# Fitting a nanobody to a bacterial CRM domain

The site on this bacterial CRM domain-containing protein posed a problem of mixed chemistry. Greasy leucines lay among acidic and polar side chains on a helical surface, beside loops containing glycines, which offer a partner little but backbone. A binder had to cover nonpolar surface without stranding polar groups.

Target sequence: MHLTQSQLRHLRGLGHKLKPVVTVAGRGLTESVIEEIDSSVAHHELMKIKLNVGDRELRDQLLEELCQRLKLRLVQRVGNTALVFRRNPQRPRVELGK

Starting nanobody (VHH): QVQLVESGGGLVQAGGSLRLSCAASGSTSSIIAMGWYRQAPGKQRDFLAVIFTGGSTIYADSVKGRFTISRDNAKNTAYLQMNSLKVEDTAVYYCAAFLEPPRDSKYWGQGTQVTVSS

Computed backbone of the complex, before any changes:
Amino acid sequence: MHLTQSQLRHLRGLGHKLKPVVTVAGRGLTESVIEEIDSSVAHHELMKIKLNVGDRELRDQLLEELCQRLKLRLVQRVGNTALVFRRNPQRPRVELGK
Amino acid sequence: QVQLVESGGGLVQAGGSLRLSCAASGSTSSIIAMGWYRQAPGKQRDFLAVIFTGGSTIYADSVKGRFTISRDNAKNTAYLQMNSLKVEDTAVYYCAAFLEPPRDSKYWGQGTQVTVSS
Repeated sequence: MHLTQSQLRHLRGLGHKLKPVVTVAGRGLTESVIEEIDSSVAHHELMKIKLNVGDRELRDQLLEELCQRLKLRLVQRVGNTALVFRRNPQRPRVELGK
Repeated sequence: QVQLVESGGGLVQAGGSLRLSCAASGSTSSIIAMGWYRQAPGKQRDFLAVIFTGGSTIYADSVKGRFTISRDNAKNTAYLQMNSLKVEDTAVYYCAAFLEPPRDSKYWGQGTQVTVSS
């Protein structure tokens, strides 16, 4: 999904006060973690994920793989927290703006 | 403290296979993942694959389908099976071990040379 710079700025604003919904920890991308993120992003559309893994490069690899596998758009990354977006066309919740 | 010893490198013909091993010793109970990286001359160290203690894996796109990471948790040993090797795979291959948070704690092996000849 393509998001304009205006839409990305809008989503970052909406995400500013959100708290992480799911944590990815030392077990990595287990089936249960993937299912939890998939279900949660289908419900929320815009959500934060905490990557509770100490090494920065390993956090980056986890996030990249997660976004590829679940078709997530990375909106913002701050420290160990990533703001991600995926449209649910059957139940849209988040306004994208222009 | 964790020590990592790589083995299995060497000279191989293009199209061939090698299996790298990385044995971890020391305070290994804190290891949550082991991974493989490589560095060709004049290039940055590139991620190849990582395996978590629970068995989940992540691969770089450049090696998917050719390289397989596996782990023997009882031996604290990770393996990299490398098939269909190309000249471009020539590099020093490094093992890494990643420890439990909260801090960045990563240990590297000394590296093992892999040279693929045409």

Residues are numbered sequentially along each chain, not by an antibody scheme. All structures and effects on binding were computed with a model rather than measured. Each candidate was made from the best design so far and compared with it, and only improvements were carried forward.

## 1. Position 52

The first candidate changed the binder's phenylalanine 52 to isoleucine. This CDR2 ring had rested against the target's Arg27, Gly28, Leu58 and Leu62. Predicted affinity fell sharply, and the model found no reliable placement for the nanobody. A branched side chain probably could not replace a flat ring bridging loop and helix.

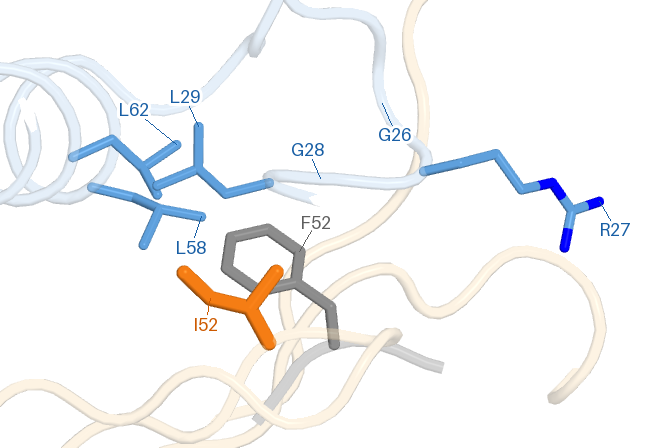
Phenylalanine 52 to isoleucine near target Arg27, Gly28, Leu58 and Leu62, with the old side chain gray, the new one orange and target residues blue. Here and below, any dashes link polar atoms that lie close in one sampled model; the text counts only contacts that most of the models share.

## 2. Positions 52 and 56

Next came phenylalanine 52 to valine with serine 56 to alanine, both in CDR2. The ring had spanned loop and helix, while the serine had hydrogen-bonded to the target's Arg27 backbone. The candidate was predicted to bind more weakly. Val52 reached only target Gly28, and Ala56 met target Leu29 but lacked a hydroxyl. Either loss could have mattered, though the contacts did not explain why this pair suffered less than isoleucine alone.

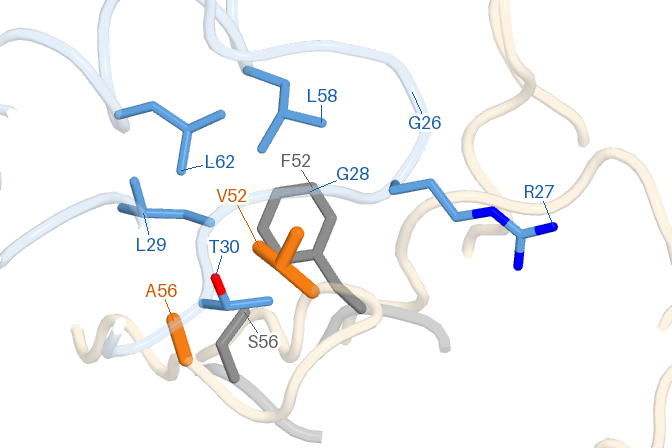
Phenylalanine 52 to valine and serine 56 to alanine, beside target Arg27, Gly28 and Leu29.

## 3. Positions 52 and 54

Two charges entered CDR2: phenylalanine 52 to arginine, replacing the bridging ring, and glycine 54 to aspartate, where the binder had only grazed target Arg27. Predicted affinity dropped steeply, and no dependable complex emerged. Burying a charge against the target's leucines was a plausible cause, but the aspartate's share was unknown.

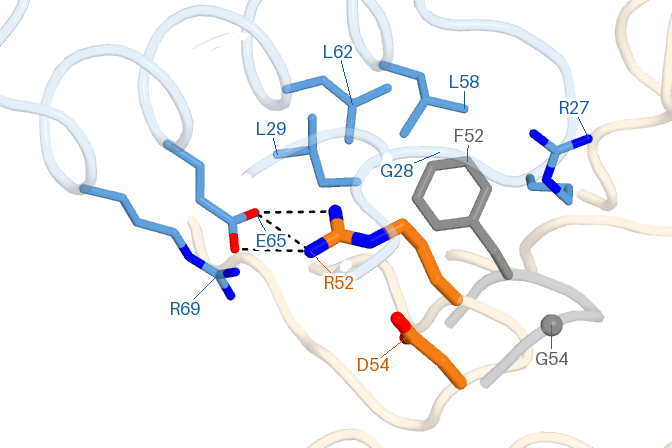
Phenylalanine 52 to arginine and glycine 54 to aspartate, near target Arg27, Leu58 and Leu62.

## 4. Position 54

This candidate changed only the binder's glycine 54 to serine, at its faint contact with target Arg27. Predicted affinity rose, and Ser54 was kept. The serine leaned against Arg27 and hydrogen-bonded to its backbone. A small hydroxyl apparently suited this exposed stretch of main chain, adding a bond with little bulk.

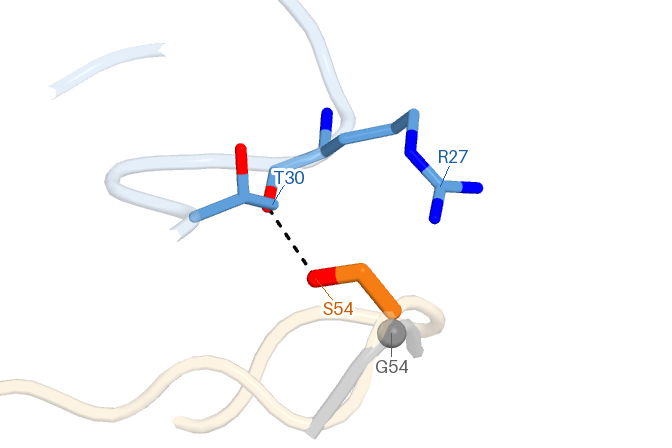
Glycine 54 to serine, beside target Arg27 and Thr30.

## 5. Positions 32 and 54

In CDR1, isoleucine 32 to phenylalanine altered a contact with target Gly26 and Val53, while serine 54 to glycine removed the serine bonded to target Arg27. Predicted affinity held about level, so Ile32 and Ser54 stayed. Phe32 additionally reached target Leu58, while Gly54 merely brushed Arg27. The larger ring may have offset the missing hydrogen bond.

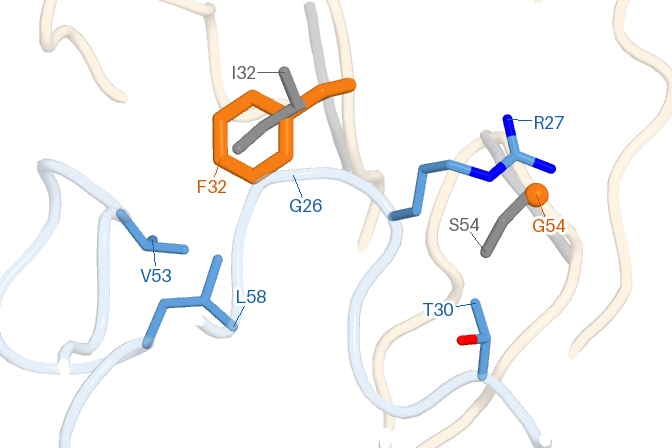
Isoleucine 32 to phenylalanine and serine 54 to glycine, with target Gly26, Arg27, Val53 and Leu58.

## 6. Positions 52 and 54

Phenylalanine 52 to tryptophan and serine 54 to threonine enlarged two binder residues that touched target Arg27; the ring had also covered Gly26, Gly28, Leu58 and Leu62. Weaker binding was predicted. Thr54 preserved the backbone bond, but Trp52 lost target Gly26, and binder Ile32 lost target Val53. The added bulk may have nudged the nanobody out of position.

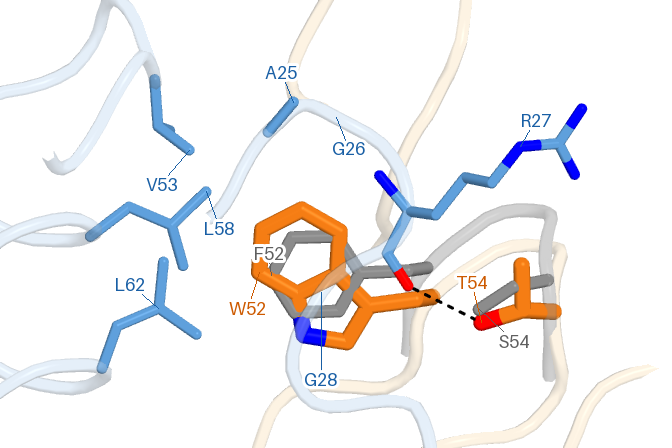
Phenylalanine 52 to tryptophan and serine 54 to threonine, near target Gly26, Arg27, Leu58 and Leu62.

## 7. Positions 98 and 101

CDR3 received phenylalanine 98 to leucine and proline 101 to isoleucine. The ring had lain against target Asp55 and Leu58, the proline against Val53. Predicted affinity fell a long way. Leu98 kept both partners and Ile101 added target Asn52 and Gly54, although binder Ile32 lost Val53. The contacts explained little; losing the ring's flat face or the proline's rigidity may have been costly.

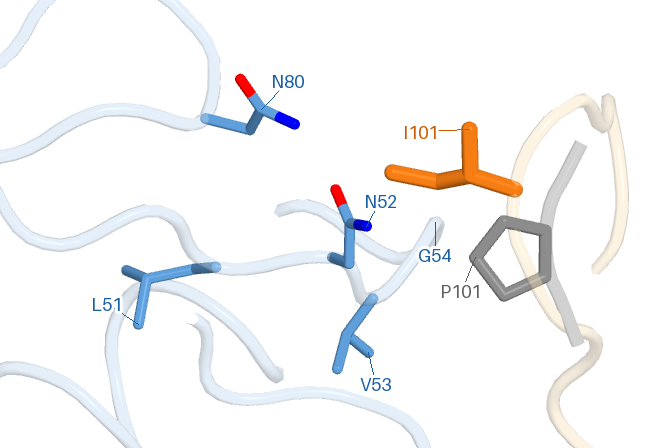
Proline 101 to isoleucine, beside target Asn52, Val53 and Gly54.

## 8. Positions 32 and 52

Isoleucine 32 to arginine, at the contact with target Gly26 and Val53, accompanied phenylalanine 52 to tryptophan, between the target's loop and leucines. The candidate was predicted to bind far more weakly and could not be placed with confidence. Since Trp52 had allowed a complex in candidate 6, suspicion fell on the charge introduced at a nonpolar contact.

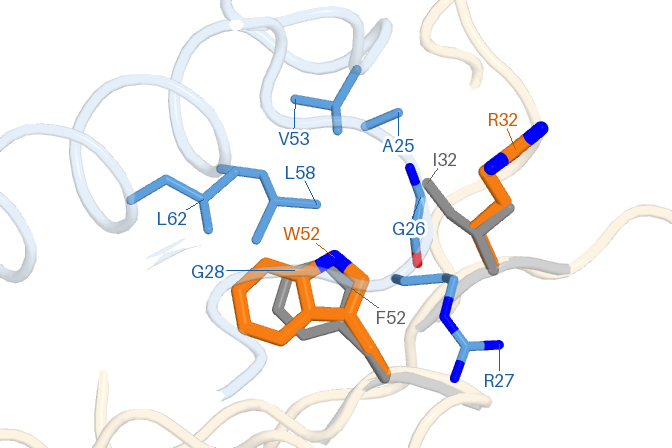
Isoleucine 32 to arginine and phenylalanine 52 to tryptophan, laid onto the earlier design's pose near target Gly26, Val53 and Leu58.

## 9. Position 50

A single CDR2 substitution, valine 50 to tryptophan, replaced a small side chain touching target Leu58. Predicted affinity fell markedly. Trp50 retained Leu58 and hydrogen-bonded to target Gln61, and binder Tyr37 bonded to target Glu57. However, binder Ile32 and Pro101 both lost target Val53, suggesting that the bulky indole had pried another part of the interface apart.

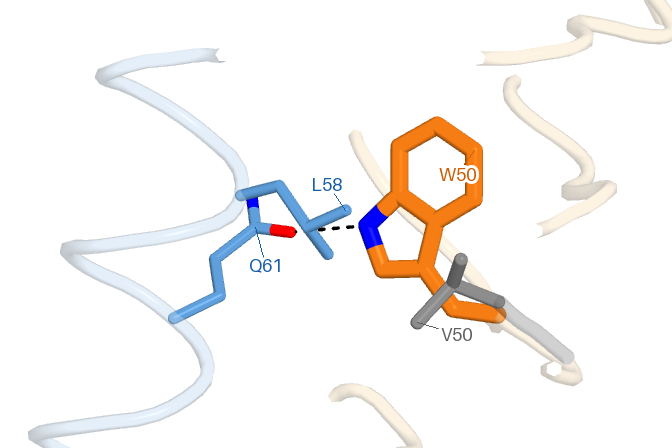
Valine 50 to tryptophan, with target Leu58 and Gln61.

## 10. Positions 56 and 98

Serine 56 to tyrosine was paired with phenylalanine 98 to leucine. The serine had bonded to the backbone of target Arg27 and Leu29, and the ring had touched Asp55 and Leu58. Much weaker binding was predicted, with no trustworthy arrangement of the chains. Tyrosine was probably too long to reproduce the serine's bonds, though Leu98 may also have contributed.

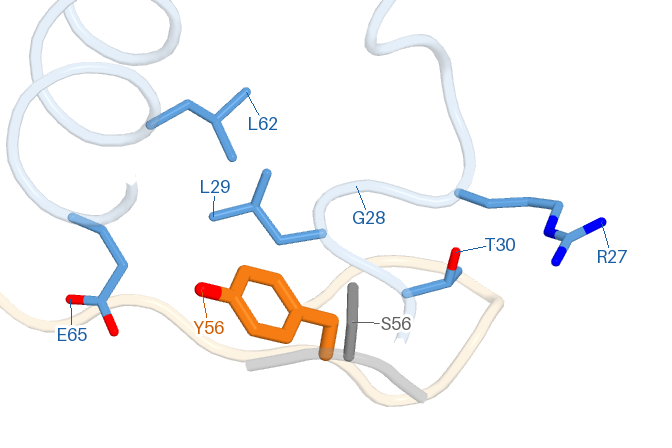
Serine 56 to tyrosine, near target Arg27, Gly28 and Leu29.

## 11. Positions 33 and 54

Alanine 33 to tryptophan replaced a CDR1 methyl group that skimmed target Leu58, and serine 54 to threonine altered the residue bonded to target Arg27. Predicted affinity plunged, leaving the binding geometry uncertain. Thr54 had kept its bond in candidate 6, so crowding by Trp33 seemed the likelier cause.

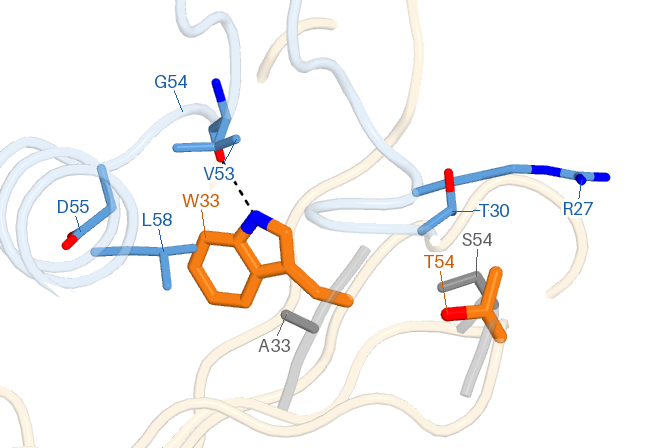
Alanine 33 to tryptophan and serine 54 to threonine, with target Arg27, Val53 and Leu58.

## 12. Positions 52 and 98

This candidate combined phenylalanine 52 to leucine with phenylalanine 98 to tyrosine. Both rings had touched target Leu58, the first from the Arg27 side and the second beside Asp55. It was predicted to bind much more weakly. Tyr98 kept its partners, but Leu52 held only target Gly28 and Leu62, and binder Ser56 lost its bond to Arg27. The ring at 52 may therefore have helped position its neighbors.

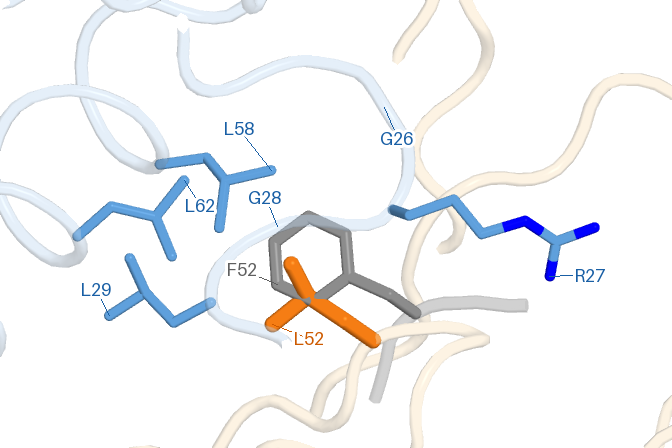
Phenylalanine 52 to leucine, among target Gly26, Arg27, Gly28, Leu58 and Leu62.

## 13. Positions 98 and 99

Phenylalanine 98 to tyrosine, against target Asp55 and Leu58, now came with leucine 99 to phenylalanine, a CDR3 position scarcely in contact with target Gly54. The candidate was predicted to bind more tightly, and both substitutions were carried forward. Their partners were unchanged, while binder Ile58 gained target Gln61. Tyrosine might suit a boundary between greasy and acidic residues, but neither substitution could be credited alone. The result also pointed to Leu52 as the main liability in candidate 12.

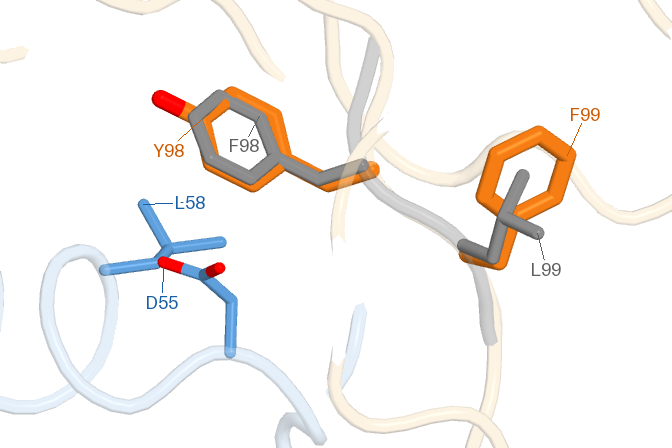
Phenylalanine 98 to tyrosine and leucine 99 to phenylalanine, near target Asp55 and Leu58.

## 14. Positions 103 and 106

Arginine 103 to tyrosine and lysine 106 to leucine removed two positive charges from CDR3. The arginine had lightly touched target Gly54 and Asp55, while the lysine had formed salt bridges with Asp55 and Glu57. Predicted affinity fell heavily, and the model settled on no convincing complex. The acidic patch probably needed a positive partner, most evidently the lysine.

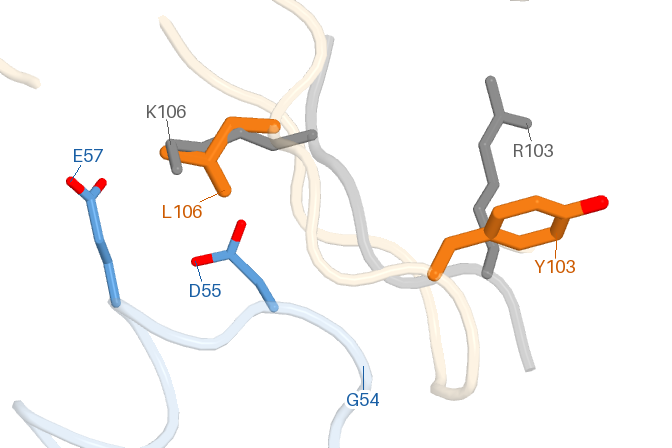
Arginine 103 to tyrosine and lysine 106 to leucine, laid onto the earlier design's pose beside target Gly54, Asp55 and Glu57.

## 15. Positions 50 and 105

Valine 50 to threonine, at the contact with target Leu58, came with serine 105 to aspartate, a CDR3 position just within reach of target Asp55. Predicted affinity rose, making this the best design so far. Thr50 and the binder's framework Tyr37 both hydrogen-bonded to target Gln61, while Asp105 remained peripheral. Threonine plausibly supplied a polar partner without tryptophan's bulk, although its effect was not isolated.

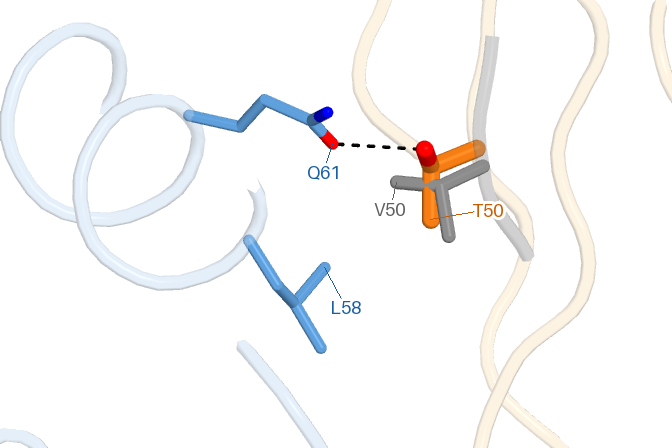
Valine 50 to threonine, beside target Leu58 and Gln61.

## 16. Positions 52 and 98

Phenylalanine 52 to leucine was combined with tyrosine 98 to histidine. The former had bridged the target's loop and leucines, and the latter had covered Asp55 and Leu58. Far weaker binding was predicted. His98 hydrogen-bonded to Asp55 and kept Leu58, but Leu52 again held only Gly28 and Leu62, and binder Ser56 again lost its Arg27 bond. The repeated pattern implicated leucine without clearing histidine.

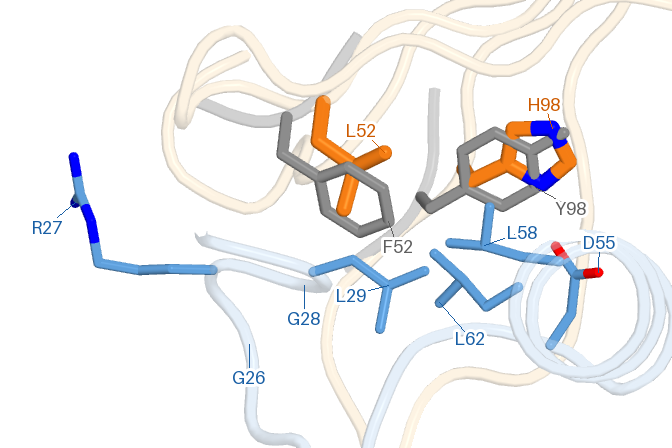
Phenylalanine 52 to leucine and tyrosine 98 to histidine, with target Arg27, Gly28, Asp55, Leu58 and Leu62.

## 17. Position 98

Tyrosine 98 to glutamine was made alone, replacing the binder's ring against target Asp55 and Leu58. Predicted affinity declined sharply. Gln98 still touched Leu58 and gained a hydrogen bond to Asp55. That bond apparently could not repay the loss of a broad, rigid aromatic surface.

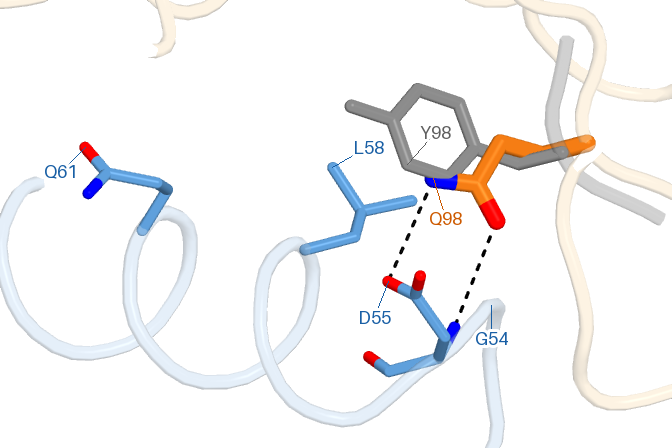
Tyrosine 98 to glutamine, near target Asp55 and Leu58.

## 18. Positions 50 and 56

Threonine 50 to valine and serine 56 to arginine replaced CDR2 hydroxyls bonded, respectively, to target Gln61 and to the backbone of Arg27 and Leu29. The candidate was predicted to bind far more weakly. Val50 returned to target Leu58, and the Gln61 bonds disappeared. Arg56 formed a salt bridge with target Glu31, but gave up the serine's bonds and approached the like-charged Arg69. Those costs probably outweighed the new ion pair.

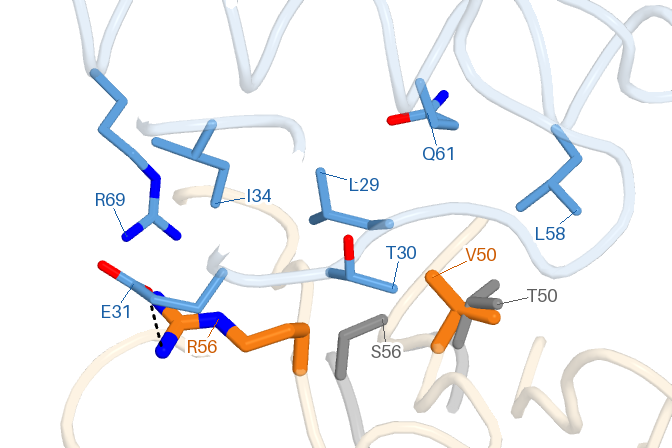
Threonine 50 to valine and serine 56 to arginine, with target Leu29, Glu31, Gln61 and Arg69.

## What the predictions favored

Candidate 15 was the best design overall, predicted to bind far more tightly than the starting nanobody in a confidently modelled complex. It carried Thr50, Ser54, Tyr98, Phe99 and Asp105.

Final sequence: QVQLVESGGGLVQAGGSLRLSCAASGSTSSIIAMGWYRQAPGKQRDFLATIFTSGSTIYADSVKGRFTISRDNAKNTAYLQMNSLKVEDTAVYYCAAYFEPPRDDKYWGQGTQVTVSS

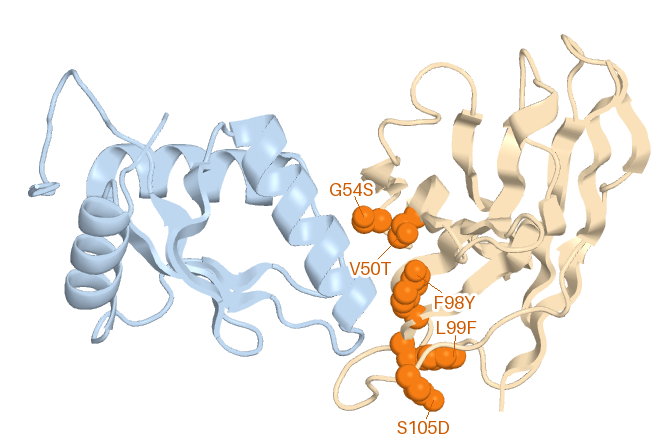
The whole final complex, with the target pale blue, the binder pale orange and side chains that differ from the start as orange spheres.

The predictions favored two aromatic supports on the binder: phenylalanine at 52, spanning the target's Arg27 loop, Leu58 and Leu62, and tyrosine or phenylalanine at 98, over Asp55 and Leu58. Around them, they favored small hydroxyls, with serines at 54 and 56 for the target's loop backbone and threonine at 50 for its Gln61. A nonpolar residue at 32 suited target Gly26 and Val53, and lysine at 106 suited the acidic Asp55 and Glu57.

The changes to avoid, some tested only in pairs, were replacing Phe52, giving up the ring at 98, adding bulk at 33, 50 or 56, placing charge at 32 or 52, and stripping CDR3 of its positive charges. New hydrogen bonds and salt bridges accompanied higher predicted affinity only when the existing fit survived.